Mutating a nanobody against DnaG primase

The starting design is a nanobody that sits with all three of its CDR loops against a patch of loop, helix and strand on the DNA primase DnaG from Nanoarchaeum equitans. Every structure and binding outcome here comes from a prediction model, and none has been measured.

Target sequence: MAKFAPVQYKYIIKAEFEIDGIVDREDIIGAIFGQTEGLLGMELDLRELQKQGKLGRIEVEYKRVGNKTIGTITIPTSLKAVETSLIAAAIETVDRVGPAKARFRVKEIVDVRSSKREYIRNRAKELFVQLLSKTAPDIEELRRELEEAYYSKQLIEYGEEKLPAGPLVEKSDEIILVEGRADVVNLVKHGILNVLGMNGINIPKSVVELSKRKKVTLFIDGDRGGELVLRNLLAAGADIDYVAVAPPGREVEELTNKEILKALKSKIPLEQYIKNLRISINNDENKEKYKELLSKVFDTKKAIVFDEQFNIIDEKPLEEIDKLPSAYGIAIDKILDNETYAKIKGKYQLILALDSNVNAQERVITLKDIQ

Starting nanobody: EVQLVESGGGVVQPGGSLRLSCAASGFSFSSYYLYWYRQAAGIERELIAYISRGGETNYVDSVKGRFTISRDNSENTMYLQMNSLRAEDTGLYYCAAKSYTYGKNPQLYEYWGQGTLVTVSS

The predicted pose of the binder on its target:
């Protein structure tokens, strides 16, 4: 006889319901699946989770009270607390069972492995806050918000600017410096406690001062925005010792534990990172084409779009940049700023500009980059 | 093209019986909760009985024990057996079929008949 591992449930969702009518049991279960379909994305779809054995059988107990159906549902889950809380909140959105109006309310989420009252209270508080504040349309955004709320309690404030930091930032001789709060939360979540965040492009004085006293590893995203952060830090006089870079196209705030540890172990001295940037551009076989296009647009107050063979497709004055067609690339006679980027975002794979102060998703090459 | 048609109404003496029928065309009853409503002169329509897709029934107090709702999905027909009729049971009897769909375009589908007259008088 084949042996099956028993499903170990971690949590039980208990919810109450009131339905304005007499309904079939099958319609109660059908409404839960039907009205939550698509709300939490494919990986938290209730039917799919049940097929995977991660969601147990929904048990329904009810009675008729006058013209109403009143009862409870019990849903065992082997999911983590975050996902269980999201499913519980989604169940409260069920407002119709068959033709009848309905109201569902989560009574409690029980921790099967542990009856720790403090854990249950903390999770219930987080669930309640999220229900009151949720307008988020994206499950990944909701997941990040829930995780941020939970791990934010472990952060401290550093300096006069009240920067987000891990609890060991003052005690450590070495600091991991990241761009923002979301990066700090993700590193703390993964056990990196000597981390300090900044407020975007503006470089805090406390960061510059700290960088002169401690060893600093700057941990940046694997795109052009990370390079801009480094440039701003150096211009402000910060003393950066090492650079760690997220995988290409990845952000520090989204990295897994393995990716974080790999990136930090692969950090390189600042000098070497700067040399690597120059070598990468010098080895680009199209470097002379970039120079030609930038030279052609320079001091013309125009923008030029070009194909993959670097043939000019169209050109217009900068004030008409939004009227240029989508193409392989665009060259512009200005510094790439937020206003200009908003008009060309998503239309090109390559942007050539005089300089850039934008964290663009596309590859940006400036005059400084091609010298 | 979608219709509900009631039949079986008529004049009956107090204490008598009638059997109403509601037949559907253009759609199948199998997905629907089925309802009987009654409207006396000068009064809003009132729900008097309904039956779920699975056969669960519900009645208002004034007709409990006297009326029996049933459905035959294979004949696409619903019935109301009315016994021990009273003068206050006089009115226009409507059938309705309701179904709620989930998904991208959640919607309550409702179909109504035109009614059949029941008169209970001496």
């Amino acid at each position: 006889m084949a042996k099956f591992a028993p499903v170990q449930y971690k949590y039980i969702i208990k919810a109450e319901f009131e339905i304005d009518g007499i309904v079939d049991r099958e319609d109660i279960i059908g409404a839960i699946f039907g009205q939550t379909e698509g709300l939490l994305g494919m990986e938290l779809d209730l039917r799919e989770l049940q097929k995977q054995g991660k969601l147990g059988r929904i048990e329904v107990e009810y009675k008729r009270v006058g013209n109403k159906t009143i009862g409870t549902i019990t849903i065992p889950t082997s999911l983590k607390a975050v996902e269980t809380s999201l499913i519980a909140a989604a169940i409260e959105t069920v407002d119709r069972v068959g033709p009848a109006k309905a109201r569902f309310r989560v009574k409690e989420i029980v921790d099967v492995r542990s009856s720790k009252r403090e854990y249950i209270r903390n999770r219930a508080k987080e669930l309640f806050v999220q229900l009151l504040s949720k307008t988020a349309p994206d499950i990944e955004e909701l997941r990040r918000e829930l995780e941020e709320a939970y791990y934010s309690k472990q952060l401290i404030e550093y300096g006069e600017e009240k920067l987000p930091a891990g609890p060991l930032v003052e005690k450590s001789d070495e600091i991991i410096l990241v761009e923002g709060r979301a990066d700090v939360v993700n590193l703390v979540k993964h056990g990196i406690l000597n981390v300090l965040g900044m407020n975007g492009i503006n470089i805090p004085k406390s960061v510059v001062e700290l960088s002169k006293r401690k060893k600093v590893t700057l941990f940046i995203d694997g795109d052009r925005g990370g390079e801009l952060v480094l440039r701003n830090l150096l211009a402000a006089g910060a003393d950066i010792d090492y650079v760690a870079v997220a995988p290409p196209g990845r952000e520090v705030e989204e990295l897994t534990n393995k990716e974080i540890l790999k990136a930090l172990k692969s950090k390189i001295p600042l000098e070497q990172y700067i040399k690597n940037l120059r070598i990468s551009i010098n080895n680009d076989e199209n470097k002379e084409k970039y120079k030609e296009l930038l030279s052609k647009v320079f001091d013309t107050k125009k923008a030029i779009v070009f194909d993959e063979q670097f043939n000019i497709i169209d050109e217009k004055p900068l004030e008409e940049i939004d009227k240029l067609p989508s193409a392989y690339g665009i060259a512009i006679d200005k510094i790439l700023d937020n206003e200009t980027y908003a008009k060309i975002k998503g239309k090109y794979q390559l942007i050539l500009a005089l300089d850039s102060n934008v964290n663009a998703q596309e590859r940006v090459i400036t005059l400084k980059d091609i010298q | 093209e979608v219709q509900l048609v009631e039949s079986g109404g008529g004049v009956v003496q107090p204490g008598g019986s009638l059997r109403l029928s509601c037949a559907a065309s253009g759609f199948s009853f199998s997905s629907y909760y089925l309802y009987w409503y009654r409207q006396a002169a000068g009064i809003e329509r009132e729900l008097i009985a309904y039956i779920s897709r699975g056969g669960e029934t519900n009645y208002v107090d004034s007709v409990k024990g006297r009326f029996t709702i049933s459905r035959d999905n294979s004949e696409n027909t619903m019935y109301l057996q009315m016994n021990s009729l009273r003068a206050e049971d006089t009115g226009l009897y409507y059938c309705a079929a309701k179904s709620y769909t989930y998904g991208k375009n959640p919607q309550l589908y409702e179909y109504w008949g035109q009614g059949t007259l029941v008169t209970v008088s001496s």

Residues are numbered sequentially along each chain, without an antibody numbering scheme. In CDR1, Y33 lies against the target's V23, D27 and P99. CDR2 covers the target's I22, hydrogen bonds to its D24 and forms salt bridges with its D27 and R64. CDR3 rests on the target loop from R96 to P99 and on the neighboring helix.

The first mutant carries Y102->T, and it scores far below the starting design. The tyrosine, in CDR3, lies along the target helix at A31, G34 and Q35 and hydrogen bonds to the backbone of target G98. With threonine there, the prediction cannot place the nanobody reliably. The short side chain probably cannot span helix and loop as the ring does. The starting sequence remains the working design.

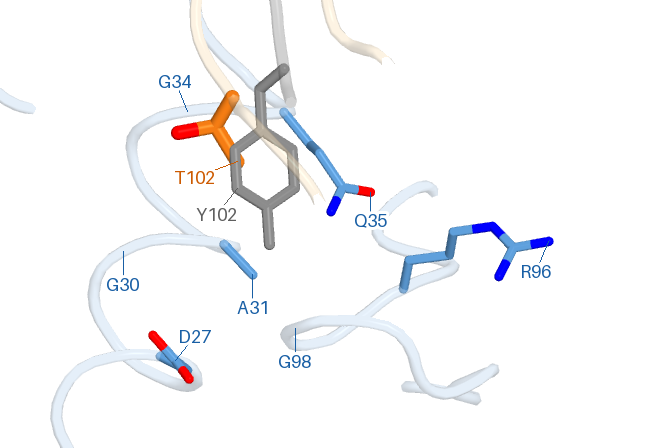
Y102->T near target A31, G34, Q35 and G98, with the old side chain in gray, the new one in orange and target residues in blue. The close-ups each come from a single predicted structure, whose polar contacts are dashed; the discussion ignores those that don't recur across predictions.

Y50->M, in CDR2, comes out ahead in the prediction. The tyrosine leans on target I22 and hydrogen bonds to its backbone. Methionine keeps only the nonpolar contact, and the nanobody shifts on the target. A flexible, greasy side chain may fit against isoleucine well enough to outweigh the lost bond. M50 joins the working design.

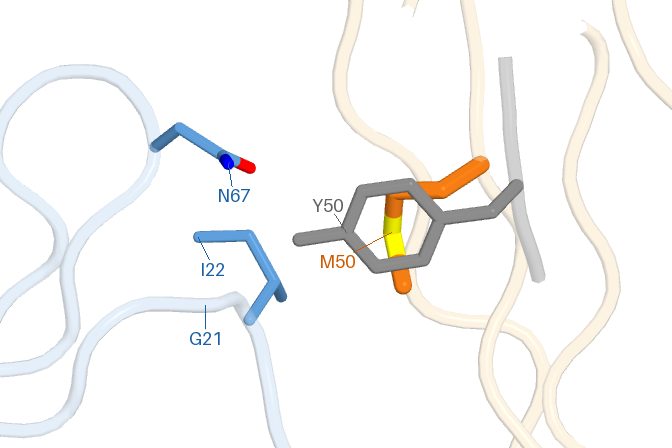
Y50->M beside target G21, I22 and N67.

Pairing M50->S with T101->R gives a mutant that scores slightly below the working design. Serine only grazes target I22, where methionine rests against it, and position 101 in CDR3 has no lasting contact as either residue. Thinner cover over I22 is a plausible cause, though the two mutations are not separated here. Neither is kept.

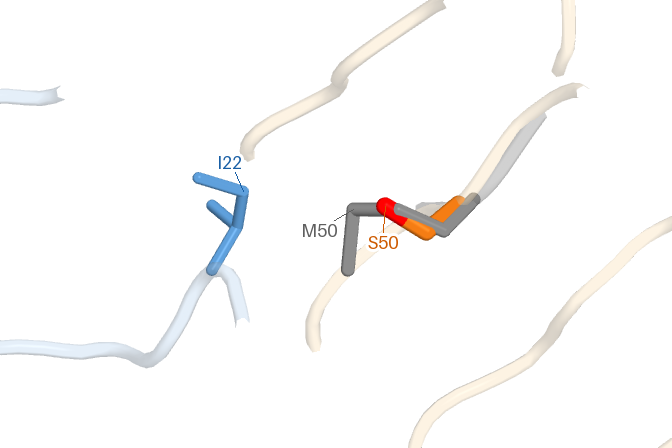
M50->S next to target I22.

M50->S together with Y100->W probably comes out behind, and the working design stays as it is. Serine again hardly reaches target I22. In CDR3, Y100 lies on target R96 and G98, while the bulkier tryptophan lies on D27, G98 and P99. The pose moves, the binder's Y102 loses its contact with target Q35 and its bond to G98, and the binder's E56 ends up near the similarly charged target D24. The larger ring may be displacing its neighbors, but the serine could share the blame.

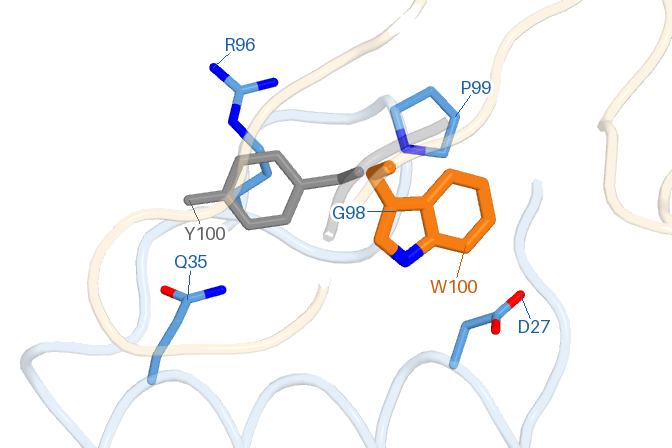
Y100->W among target D27, Q35, R96, G98 and P99.

The triple mutant L34->M, S52->T and G54->S scores slightly above the working design. In CDR2, threonine 52 keeps the serine's hydrogen bond to target D24 and, with its extra methyl group, also fits against I22, V23 and D24. Serine 54 retains the glycine's backbone bond to that aspartate and adds one from its hydroxyl. Position 34, in CDR1, has no steady contact before or after. The small gain likely comes from the closer fit around target D24, and all three mutations are carried forward.

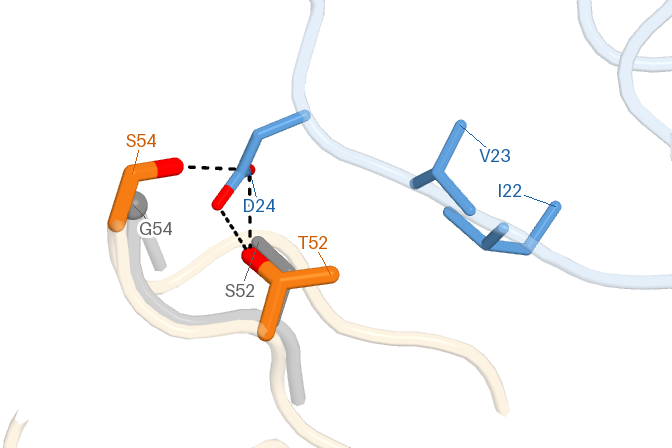
S52->T and G54->S with target I22, V23 and D24.

With S54->N, Y100->E and L108->E, the nanobody comes out far behind and the set is dropped. Beforehand, S54 bonds to target D24, Y100 covers target R96 and G98, and L108 in CDR3 touches target P99. Afterward there is no trustworthy pose from which to read contacts. Replacing a ring and a leucine with carboxylates may strip too much nonpolar surface from CDR3, but no single mutation can be held responsible.

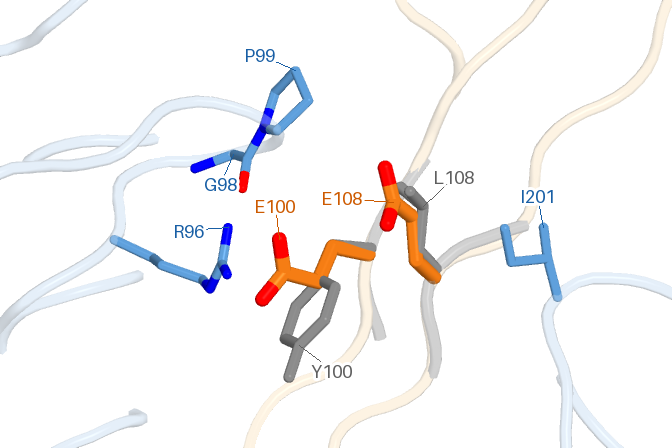
Y100->E and L108->E with target R96, G98, P99 and I201, the old binder overlaid on the new pose.

Combining M34->L, M50->S and T52->S puts the mutant slightly behind in the prediction. Serine 52 still hydrogen bonds to target D24 but gives up the threonine's snug fit along I22 to D24, and serine 50 just brushes I22. The pose shifts, while position 34 stays out of the interface. Trimming both side chains around the same isoleucine plausibly explains the dip, and the working design is unchanged.

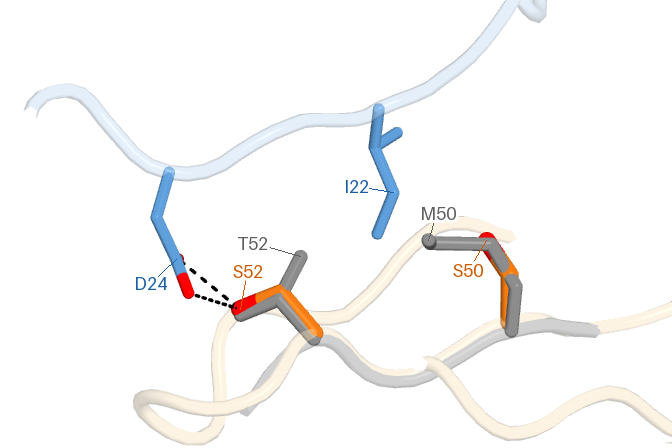
T52->S and M50->S near target I22 and D24, with the old binder superimposed on the new pose.

The CDR3 pair Y102->H and L108->Q scores below the working design. Histidine holds on to the target helix at A31, G34 and Q35, but its hydrogen bond goes to Q35 instead of the G98 backbone. Glutamine leaves target P99 to lie against R96 and bond with it, and the binder's Y33 no longer presses on target D27. The new polar contacts seem not to repay the lost ones, perhaps because tyrosine's longer reach ties the helix and loop together. Both mutations are set aside.

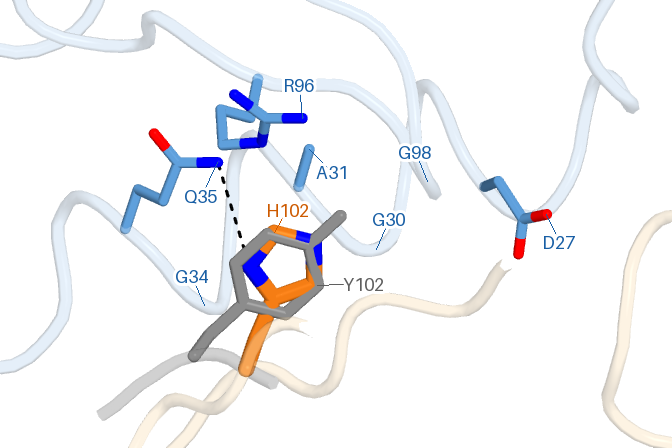
Y102->H against target A31, G34, Q35 and G98.

S28->T, M34->L and N58->Y together come out ahead. The CDR1 positions, 28 and 34, make no regular contact in either form. In CDR2, asparagine 58 touches target I22 and hydrogen bonds to N67, whereas tyrosine drops the bond and spreads across I22, G66 and N67. That broader surface is the likeliest source of the gain, although it is not tested alone. This mutant becomes the working design.

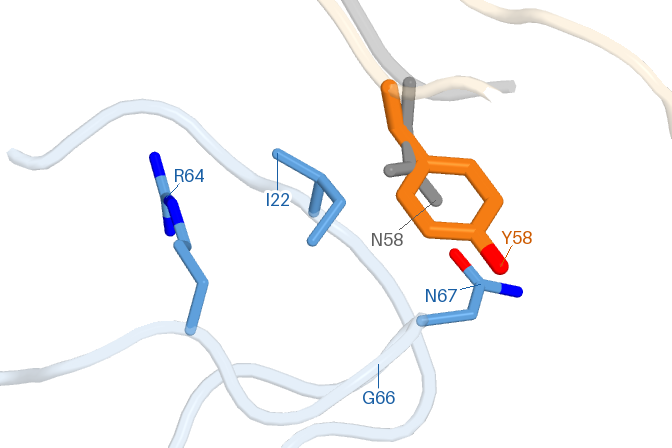
N58->Y with target I22, R64, G66 and N67.

A mutant with L34->M, M50->S and G55->D scores about level with the working design and is not adopted. Positions 34 and 55 have no settled contact before or after, and serine 50 loses the methionine's hold on target I22. The contacts do not show why that loss costs so little here. One possibility is that the binder's Y58 now covers enough of the isoleucine.

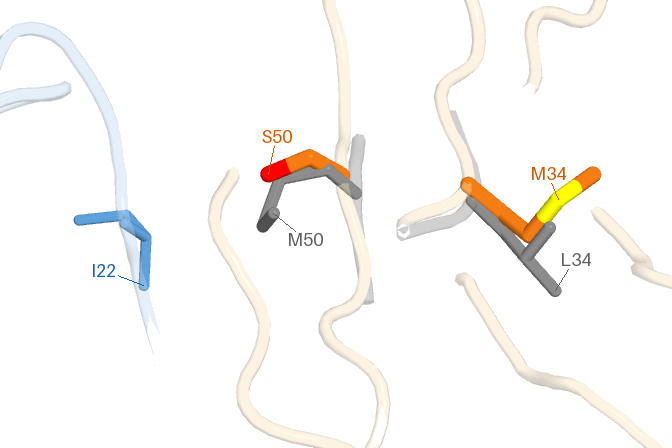
M50->S and L34->M, shown with target I22.

T101->R plus E110->D comes out roughly even. Neither CDR3 position engages the target consistently, with the old side chains or the new, which fits the flat result. A backbone hydrogen bond does appear between the binder's G103 and target G34, but it brings no evident benefit, and the pair is left out.

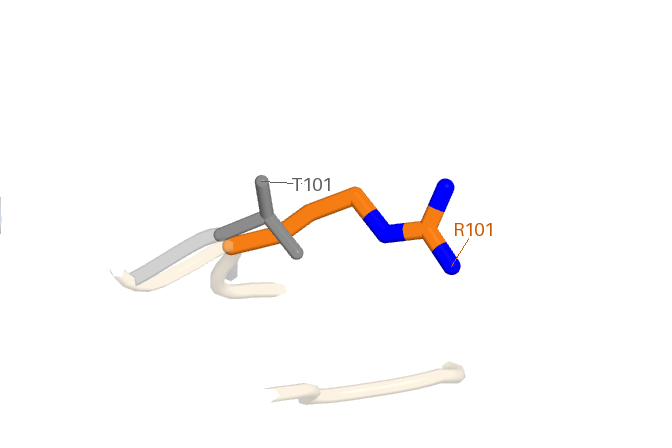
T101->R, with no target residue near enough to draw.

For L34->M, T101->R and L108->E, the prediction is close to a tie, so the working design stands. Positions 34 and 101 still lack a steady partner. Glutamate 108 trades the leucine's contact with target P99 for a place against R96, with a salt bridge. The binder's R53 also gains a salt bridge to target E26, and its Y102 reaches target R96. These gains may simply offset the loss at P99. Since glutamate is tolerated here, the earlier steep drop more likely involves Y100->E, S54->N or the combination.

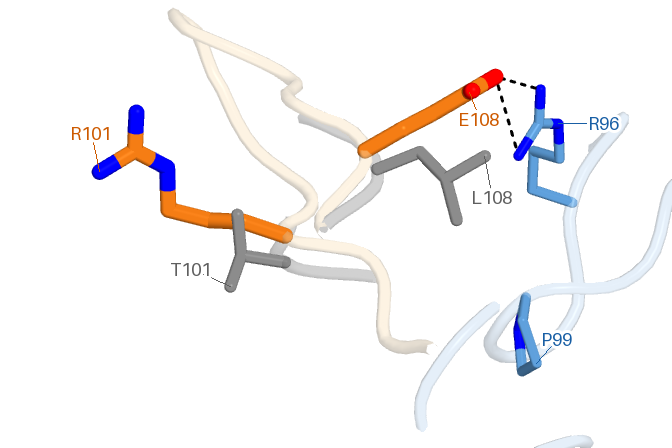
L108->E and T101->R, shown with target R96 and P99.

G55->D with E56->Q, both in CDR2, scores about the same as the working design. Glutamate 56 forms a salt bridge with target R64 but also sits near the negative charge of D24. Neutral glutamine hydrogen bonds to both, and the backbone of the binder's T57 picks up a bond to R64. Position 55 stays clear of the interface. Relief from repulsion appears to balance the lost salt bridge, and neither mutation is retained.

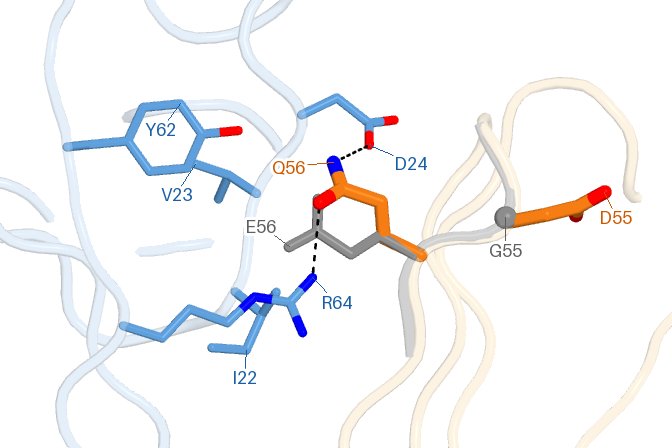
E56->Q and G55->D near target D24, Y62 and R64.

When E56->Q is paired with E110->D, the mutant comes out neither clearly ahead nor behind. Glutamine again exchanges the salt bridge for hydrogen bonds to target D24 and R64, this time also lying against R64 and bonding to the V23 backbone. The binder's T57 bonds to target R64, and position 110 has no stable contact. This looks like the same even trade, and it is not taken up.

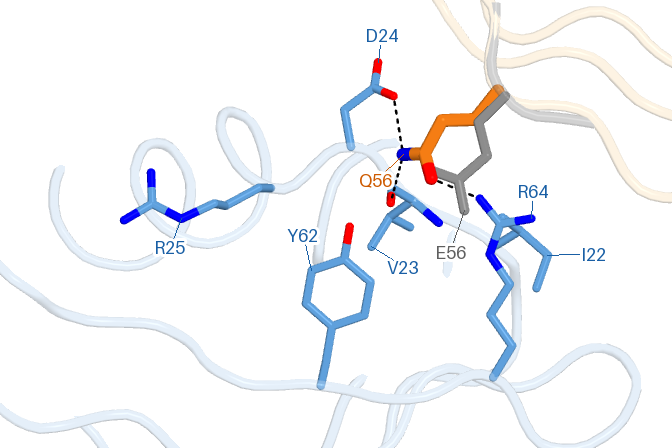
E56->Q among target V23, D24, Y62 and R64.

The best design overall is the one formed by adding S28->T, M34->L and N58->Y. It differs from the start by S28->T, Y50->M, S52->T, G54->S and N58->Y, with position 34 back at leucine. It scores far above the starting design, and its interface is predicted with confidence.

Final nanobody: EVQLVESGGGVVQPGGSLRLSCAASGFTFSSYYLYWYRQAAGIERELIAMITRSGETYYVDSVKGRFTISRDNSENTMYLQMNSLRAEDTGLYYCAAKSYTYGKNPQLYEYWGQGTLVTVSS

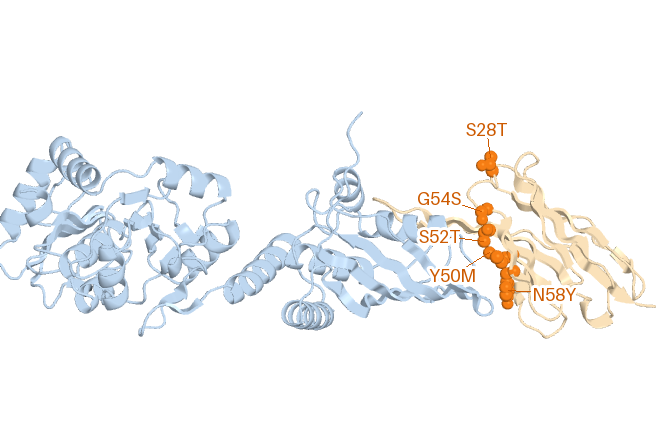
The whole final complex, with the target in pale blue, the binder in pale orange and side chains that differ from the start as orange spheres.

Against this target, the predictions favor a CDR2 that surrounds target I22 with nonpolar surface: methionine at 50, threonine at 52 and tyrosine at 58, even at the price of hydrogen bonds. Small hydroxyl side chains at binder positions 52 and 54 suit target D24. The binder's Y33 and R53 meet target D27, and its K98 meets P99, though these are never varied. In CDR3, the preferred designs keep tyrosine at 100, on the target's R96 and G98, and at 102, reaching from the target helix to the G98 backbone.

The predictions argue most clearly against a short side chain at 102, and every mutant that replaces either CDR3 tyrosine does or probably does fall behind. Serine at 50 is best avoided too, although it seems tolerated alongside Y58. Binder positions 34, 55, 101 and 110 show little preference among the residues tried, 56 accepts glutamate or glutamine, and 108 can take leucine or glutamate. Extra polar contacts around those positions bring no clear gain in predicted binding.